Engineer: The target is a lipocalin-like domain-containing protein from Azospirillum.

Target sequence: MTAARRCKVLGKWRLTEADQWDRAYLDLVEPAYIRFDEDGRSEMVFGALQADLGCETGVSIIFFDFEGNDEMTSIHGTGTAELAEDESLEVEISIHHGDEILIKAHRW

Starting minibinder: SLFKFFREVMKAKSQKKAEKVANEIAKILLDELERLLDSGEDHEEEILEIAAMIRYLKRNYGKGFSEETLEGIKRVLGRLN

Computed backbone of the complex, before any changes:
Amino acid sequence: MTAARRCKVLGKWRLTEADQWDRAYLDLVEPAYIRFDEDGRSEMVFGALQADLGCETGVSIIFFDFEGNDEMTSIHGTGTAELAEDESLEVEISIHHGDEILIKAHRW
Amino acid sequence: SLFKFFREVMKAKSQKKAEKVANEIAKILLDELERLLDSGEDHEEEILEIAAMIRYLKRNYGKGFSEETLEGIKRVLGRLN
């Protein structure tokens, strides 16, 4: 049985920049964030989107799927979150039948 | 890096195509993981990251995995300590 190494991506991250949206939209409802918890209650909020995450953790990367809502519309998709050399986080989100979004974040 | 494999699955235009691509990627990752495990060198971080992607692919696309791929996952991931 392999001893689990703690994933460096766990915790809460402030989403600050997106390739398709300005800061005002990211924080439309509340300050945008993504939070990775070991107990499986990971979530993300940005714009009018709120979603629960299912995660598979490496050491410096998390692969995830998500299910939630964008306003009153149900959405789902997948993504990755990878720790960068400058200790920021690079998040890529692909919404099923929707956009691909590249987001930068820092620890919060 | 593993981003290229993730993006290759994401480029598929249907779930059925994504499952076929994911099966092929899983086989490649299993071969690489087994090679790292057999090397005798310290590759712990690489091993854990490859294992995480294999688990992700199985969870999201495993309905399209061949019996050979599913058996390979059980055998190779079973070697992790």

Analyst: Every structure and binding outcome here is computed, and none is measured.

Engineer: Does p.Asn81Ser leave the binder holding the target better or worse?

Analyst: Neither; predicted binding is about equal. The binder's terminal Asn81 makes a backbone hydrogen bond to target Thr2, while serine has no lasting contact. That bond appears dispensable, and the starting design remains the parent sequence.

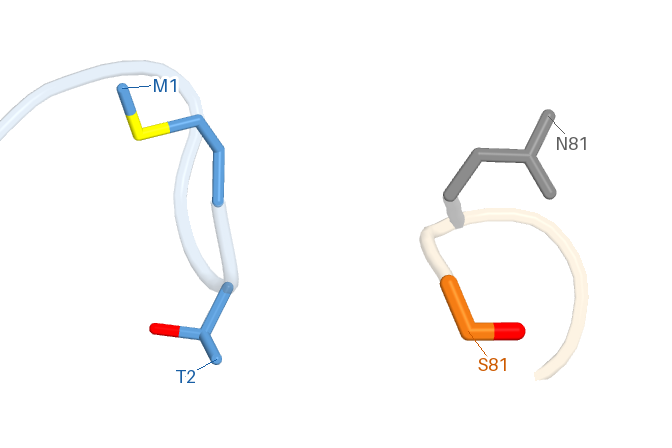
The p.Asn81Ser site, with the old side chain gray, the new one orange, and target Met1 and Thr2 blue. Dashes in these pictures mark polar contacts in a single prediction; the text goes by what most predictions agree on, which may be fewer bonds.

Engineer: Say whether p.Met53Ser raises binding.

Analyst: It doesn't; predicted binding falls sharply. Met53, on binder helix 3, rests against target Phe63, and with serine no reliable bound arrangement emerges. A small polar side chain probably cannot cover that aromatic ring. Met53 stays.

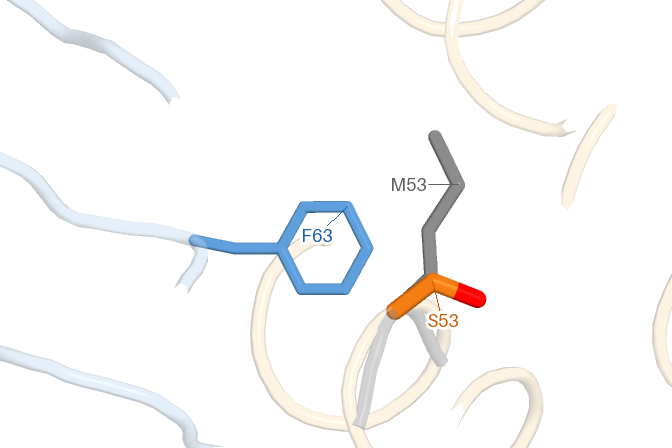
The p.Met53Ser change beside target Phe63.

Engineer: Is p.Glu45Trp a favourable change?

Analyst: No, it is predicted to be unfavourable. Glu45, on binder helix 3, forms a salt bridge with target Arg5, touches Val59 and hydrogen-bonds to Ser60. Tryptophan lies against Val59 and Ser60 but loses both polar links, and binder Glu44 also leaves Arg5. Those losses may explain the decline, and the change is dropped.

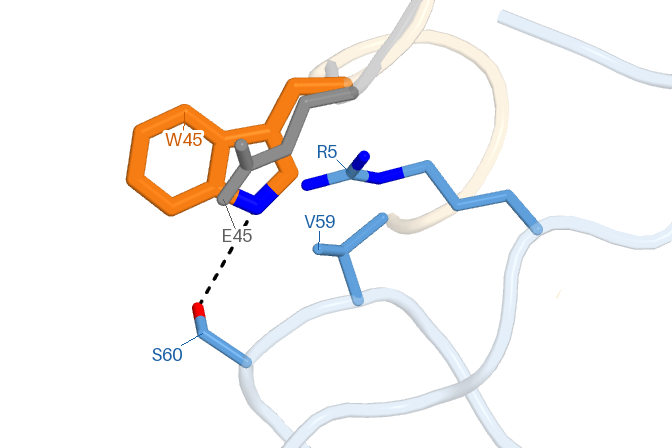
The p.Glu45Trp change with target Arg5, Val59 and Ser60.

Engineer: Does p.Ala52Lys reduce the binder's hold?

Analyst: Yes, the modelled hold is greatly reduced. Ala52, on binder helix 3, nestles against target Glu56, Thr57 and Phe63. The lysine variant cannot be placed with confidence, which suggests too little room for a long side chain, despite the acid nearby. Alanine remains.

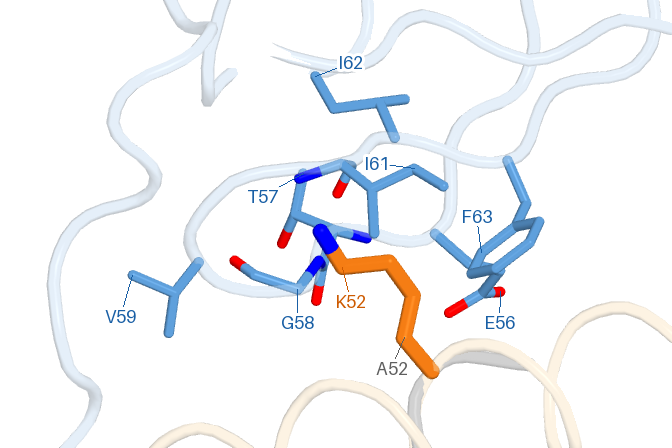
The p.Ala52Lys variant laid onto the parent's pose, near target Glu56, Thr57 and Phe63.

Engineer: Is binding better or worse with p.Glu49Arg?

Analyst: Far worse, by prediction. Glu49, on binder helix 3, touches target Gly58 and Ile61 and hydrogen-bonds to the Ser60 backbone. Arginine gives no convincing complex, plausibly because it cannot accept hydrogen bonds from this loop as a carboxylate can. The parent sequence stands.

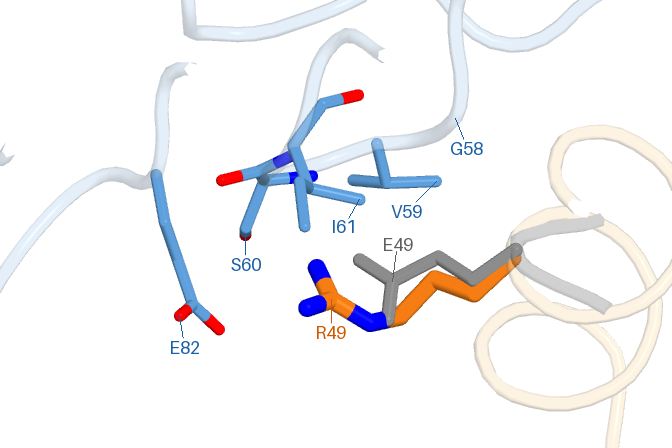
The p.Glu49Arg variant laid onto the parent's pose, near target Gly58, Ser60 and Ile61.

Engineer: Does p.Phe3His raise binding?

Analyst: It does, by a large predicted margin. Phe3, on binder helix 1, lies against target Ile61, Thr80 and Glu82. Histidine still touches Ile61 and Glu82 and adds a hydrogen bond to the latter, so a polar ring seems to suit this acidic spot. Elsewhere, binder Glu45 loses its salt bridge to target Arg5. This variant becomes the parent sequence.

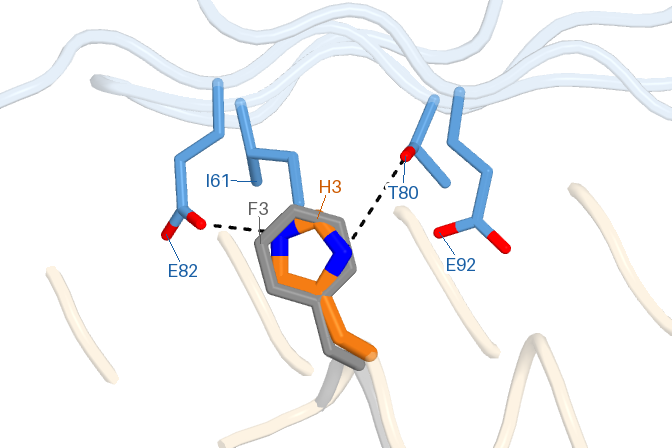
The p.Phe3His change with target Ile61, Thr80 and Glu82.

Engineer: Would you call p.Phe6Tyr favourable?

Analyst: Yes, computed binding improves. Phe6, on binder helix 1, covers target Thr78, Gly79, Thr80 and Glu92. Tyrosine keeps those contacts and adds hydrogen bonds to Thr78 and to the backbone of Thr78 and Gly79, the likely source of the gain. Binder His3 shifts from target Glu82 to Thr80 and Glu92, binder Ser1 picks up Glu82, and binder Met10 leaves target Ser94. Tyr6 is carried forward.

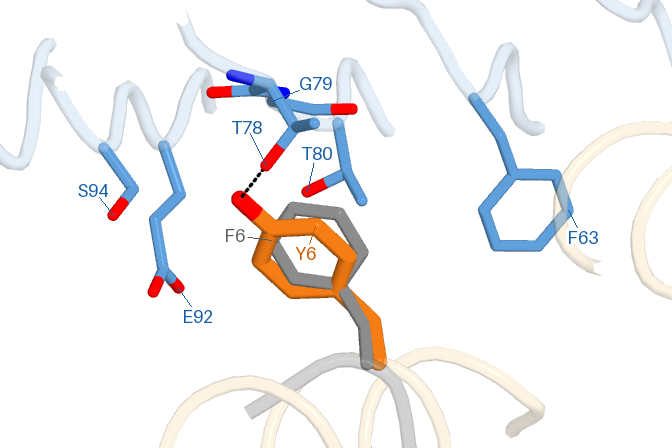
The p.Phe6Tyr change with target Thr78, Gly79, Thr80 and Glu92.

Engineer: Does p.His3Lys loosen the hold?

Analyst: No, the predicted hold becomes firmer. Histidine's hydrogen bonds to target Thr80 and Glu92 give way to salt bridges with Glu82 and Glu90, plus contact with Ile61. Lysine's reach and positive charge apparently outweigh those losses and that of binder Ser1's bond to Glu82. Lys3 joins Tyr6 in the parent sequence.

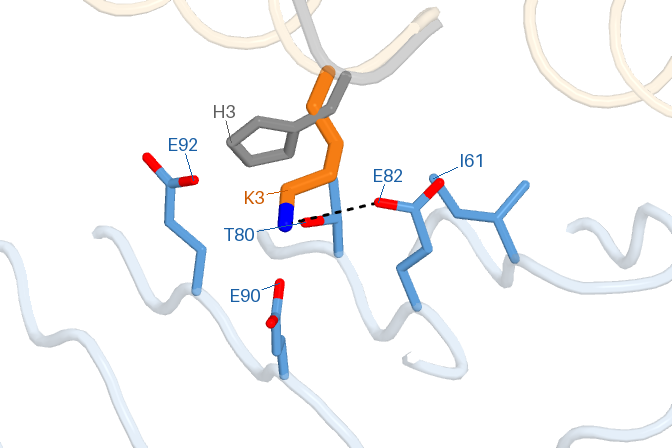
The p.His3Lys change with target Ile61, Glu82, Glu90 and Glu92.

Engineer: Tell me whether p.Glu45Lys makes binding better or worse.

Analyst: Neither; modelled binding is about the same. By this step, binder Glu45 only touches target Val59, and lysine does likewise. Charge seems to matter little here, and the change is not kept.

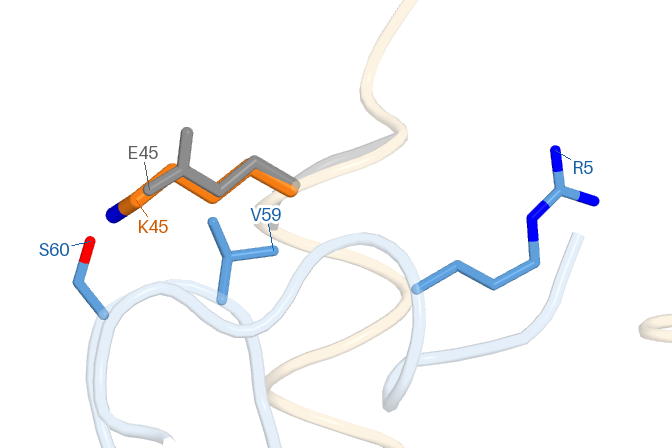
The p.Glu45Lys change with target Arg5, Val59 and Ser60.

Engineer: Say whether p.Lys3Glu raises binding.

Analyst: It doesn't; expected binding drops steeply. Binder Lys3 pairs with target Glu82 and Glu90, whereas the glutamate variant finds no dependable placement. Repulsion between acids is the likely cause. Lys3 stays.

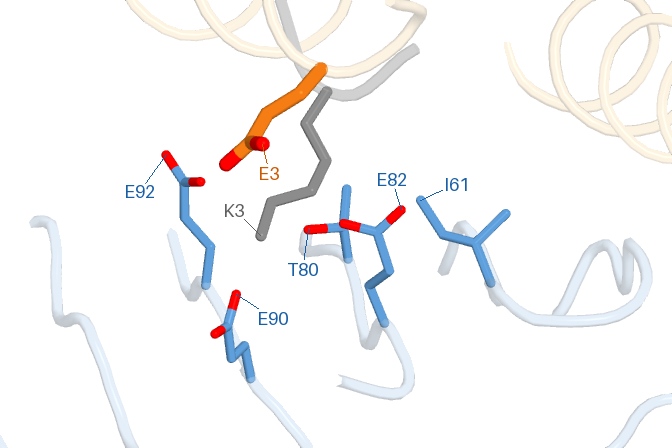
The p.Lys3Glu variant laid onto the parent's pose, near target Glu82, Glu90 and Glu92.

Engineer: Is p.Glu45Asp favourable for binding?

Analyst: It is predicted to be neutral. Aspartate keeps the contact with target Val59 and gains a salt bridge to target Arg6, which binder Glu44 now touches too. These added contacts bring no evident benefit, so the parent sequence is unchanged.

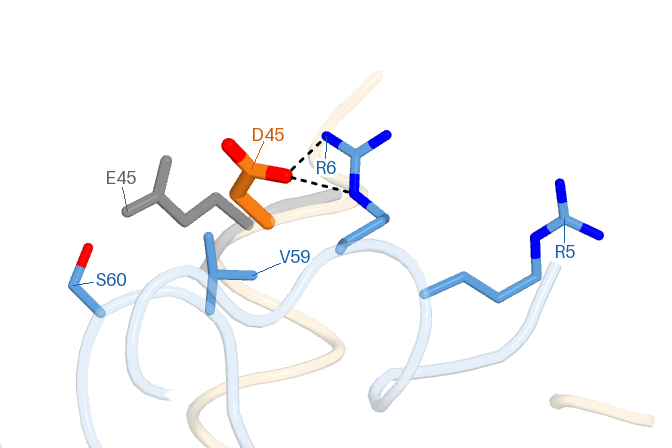
The p.Glu45Asp change with target Arg5, Arg6 and Val59.

Engineer: Does p.Ala52Tyr weaken the hold?

Analyst: Yes, the computed hold is far weaker. Alanine's close fit against target Glu56, Thr57 and Phe63 gives way to an uncertain complex. Since lysine and tyrosine fare alike despite their different chemistry, size is probably the obstacle. Ala52 is retained.

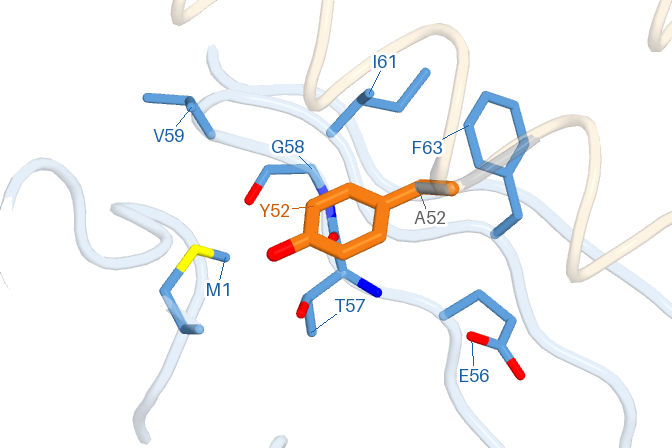
The p.Ala52Tyr variant laid onto the parent's pose, near target Glu56, Thr57 and Phe63.

Engineer: Is p.Glu45Val better or worse than the parent sequence?

Analyst: Neither; predicted binding is roughly level. Valine meets target Val59 as glutamate does, suggesting that a hydrophobic partner offers nothing extra there. Glu45 stays.

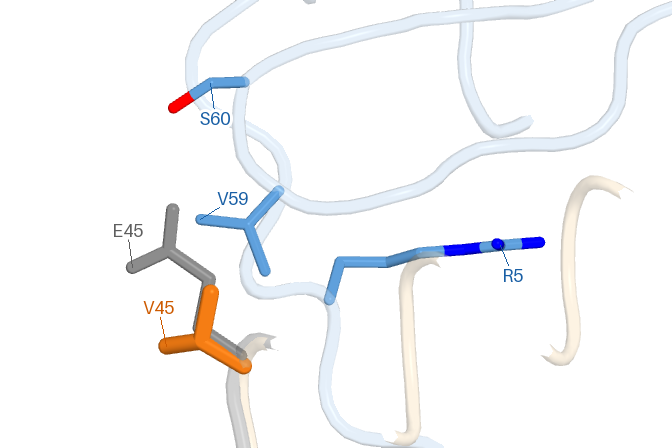
The p.Glu45Val change with target Arg5, Val59 and Ser60.

Engineer: Does p.Glu49Ile increase binding?

Analyst: It doesn't; modelled binding is much lower. In the parent sequence, Glu49 touches target Gly58 and hydrogen-bonds to the backbone of Val59 and Ser60. Isoleucine's side chain cannot make those bonds, which may be why no trustworthy complex appears. The change is dropped.

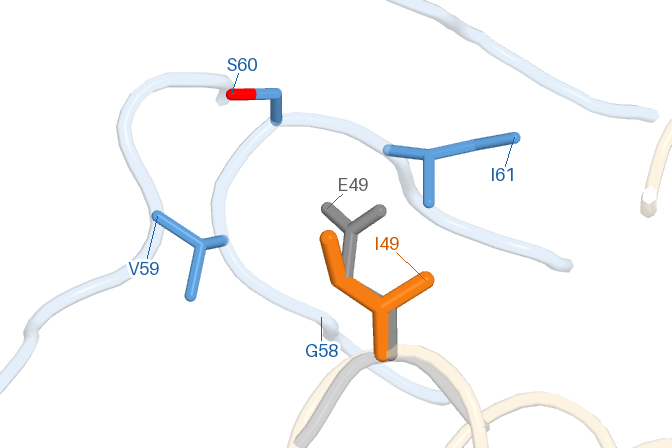
The p.Glu49Ile variant laid onto the parent's pose, near target Gly58, Val59 and Ser60.

Engineer: Is p.Glu45Tyr a favourable step?

Analyst: Neither favourable nor harmful, by prediction, so it is not kept. Tyrosine preserves the contact with target Val59, while binder Tyr6 loses its bond to the target's Gly79 backbone. A ring is therefore tolerated here. Tryptophan's earlier cost may reflect its greater bulk, or a parent that still had the bridge to target Arg5.

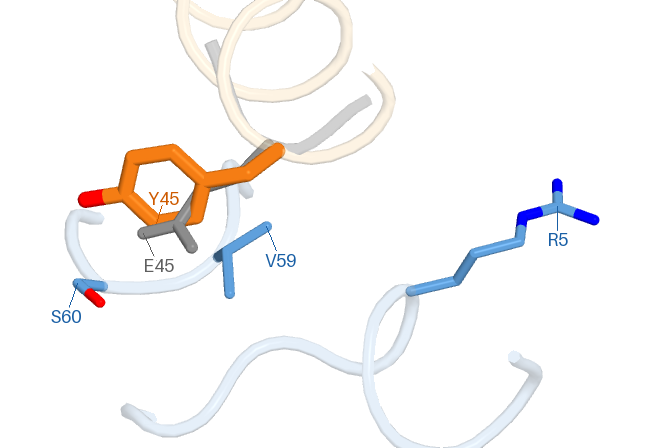
The p.Glu45Tyr change with target Arg5, Val59 and Ser60.

Engineer: Does p.Glu49Trp reduce the hold?

Analyst: Yes, the predicted hold is severely reduced. Tryptophan lies against target Ile61 and Phe63 instead of bonding to the loop backbone. Binder Leu2 loses target Phe63, and binder Lys3 trades its packing against target Ile61 and Glu82 for Thr80. New hydrophobic contact apparently cannot replace the carboxylate's bonds, so Glu49 remains.

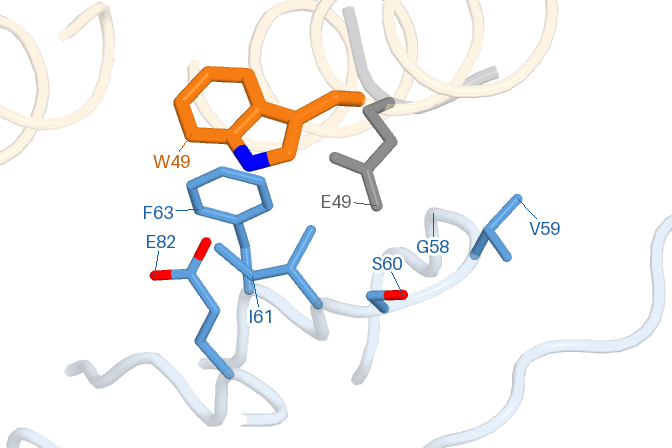
The p.Glu49Trp change with target Val59, Ser60, Ile61 and Phe63.

Engineer: Which design is best overall?

Analyst: The one carrying p.Phe3Lys/p.Phe6Tyr, which has a confidently modelled interface and far better predicted binding than the start.

Its sequence: SLKKFYREVMKAKSQKKAEKVANEIAKILLDELERLLDSGEDHEEEILEIAAMIRYLKRNYGKGFSEETLEGIKRVLGRLN

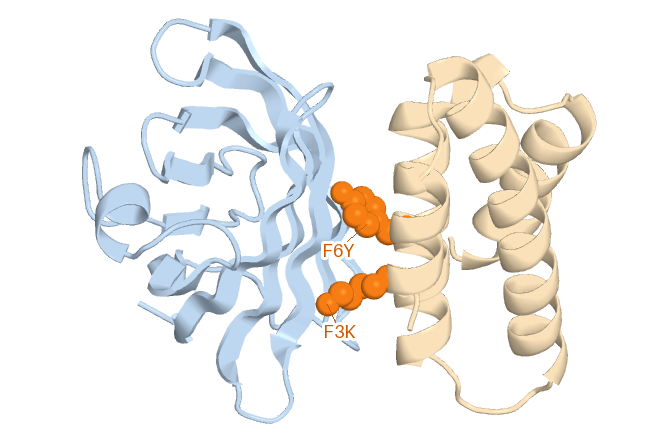
The whole final complex, with the target pale blue, the binder pale orange and the p.Phe3Lys/p.Phe6Tyr side chains as orange spheres.

Engineer: What does this target want from a binder?

Analyst: On binder helix 1, the predictions favour lysine at position 3, facing target Glu82 and Glu90, and tyrosine at 6, both covering and hydrogen-bonding to the strand around target Thr78. On helix 3, they favour glutamate at 49 for the target's loop backbone, a small alanine at 52, and hydrophobic methionine at 53 against target Phe63. Binder Arg7, Arg55 and Arg59 also pair with target acids, and binder Tyr56 lies against Phe63, though no step tests them.

Binder position 45 accepts varied side chains in the improved design, and serine at 81 makes little difference. The predictions argue against an acid at 3, bulk at 52, a small polar residue at 53, giving up the carboxylate at 49 and, at least in the starting design, tryptophan at 45.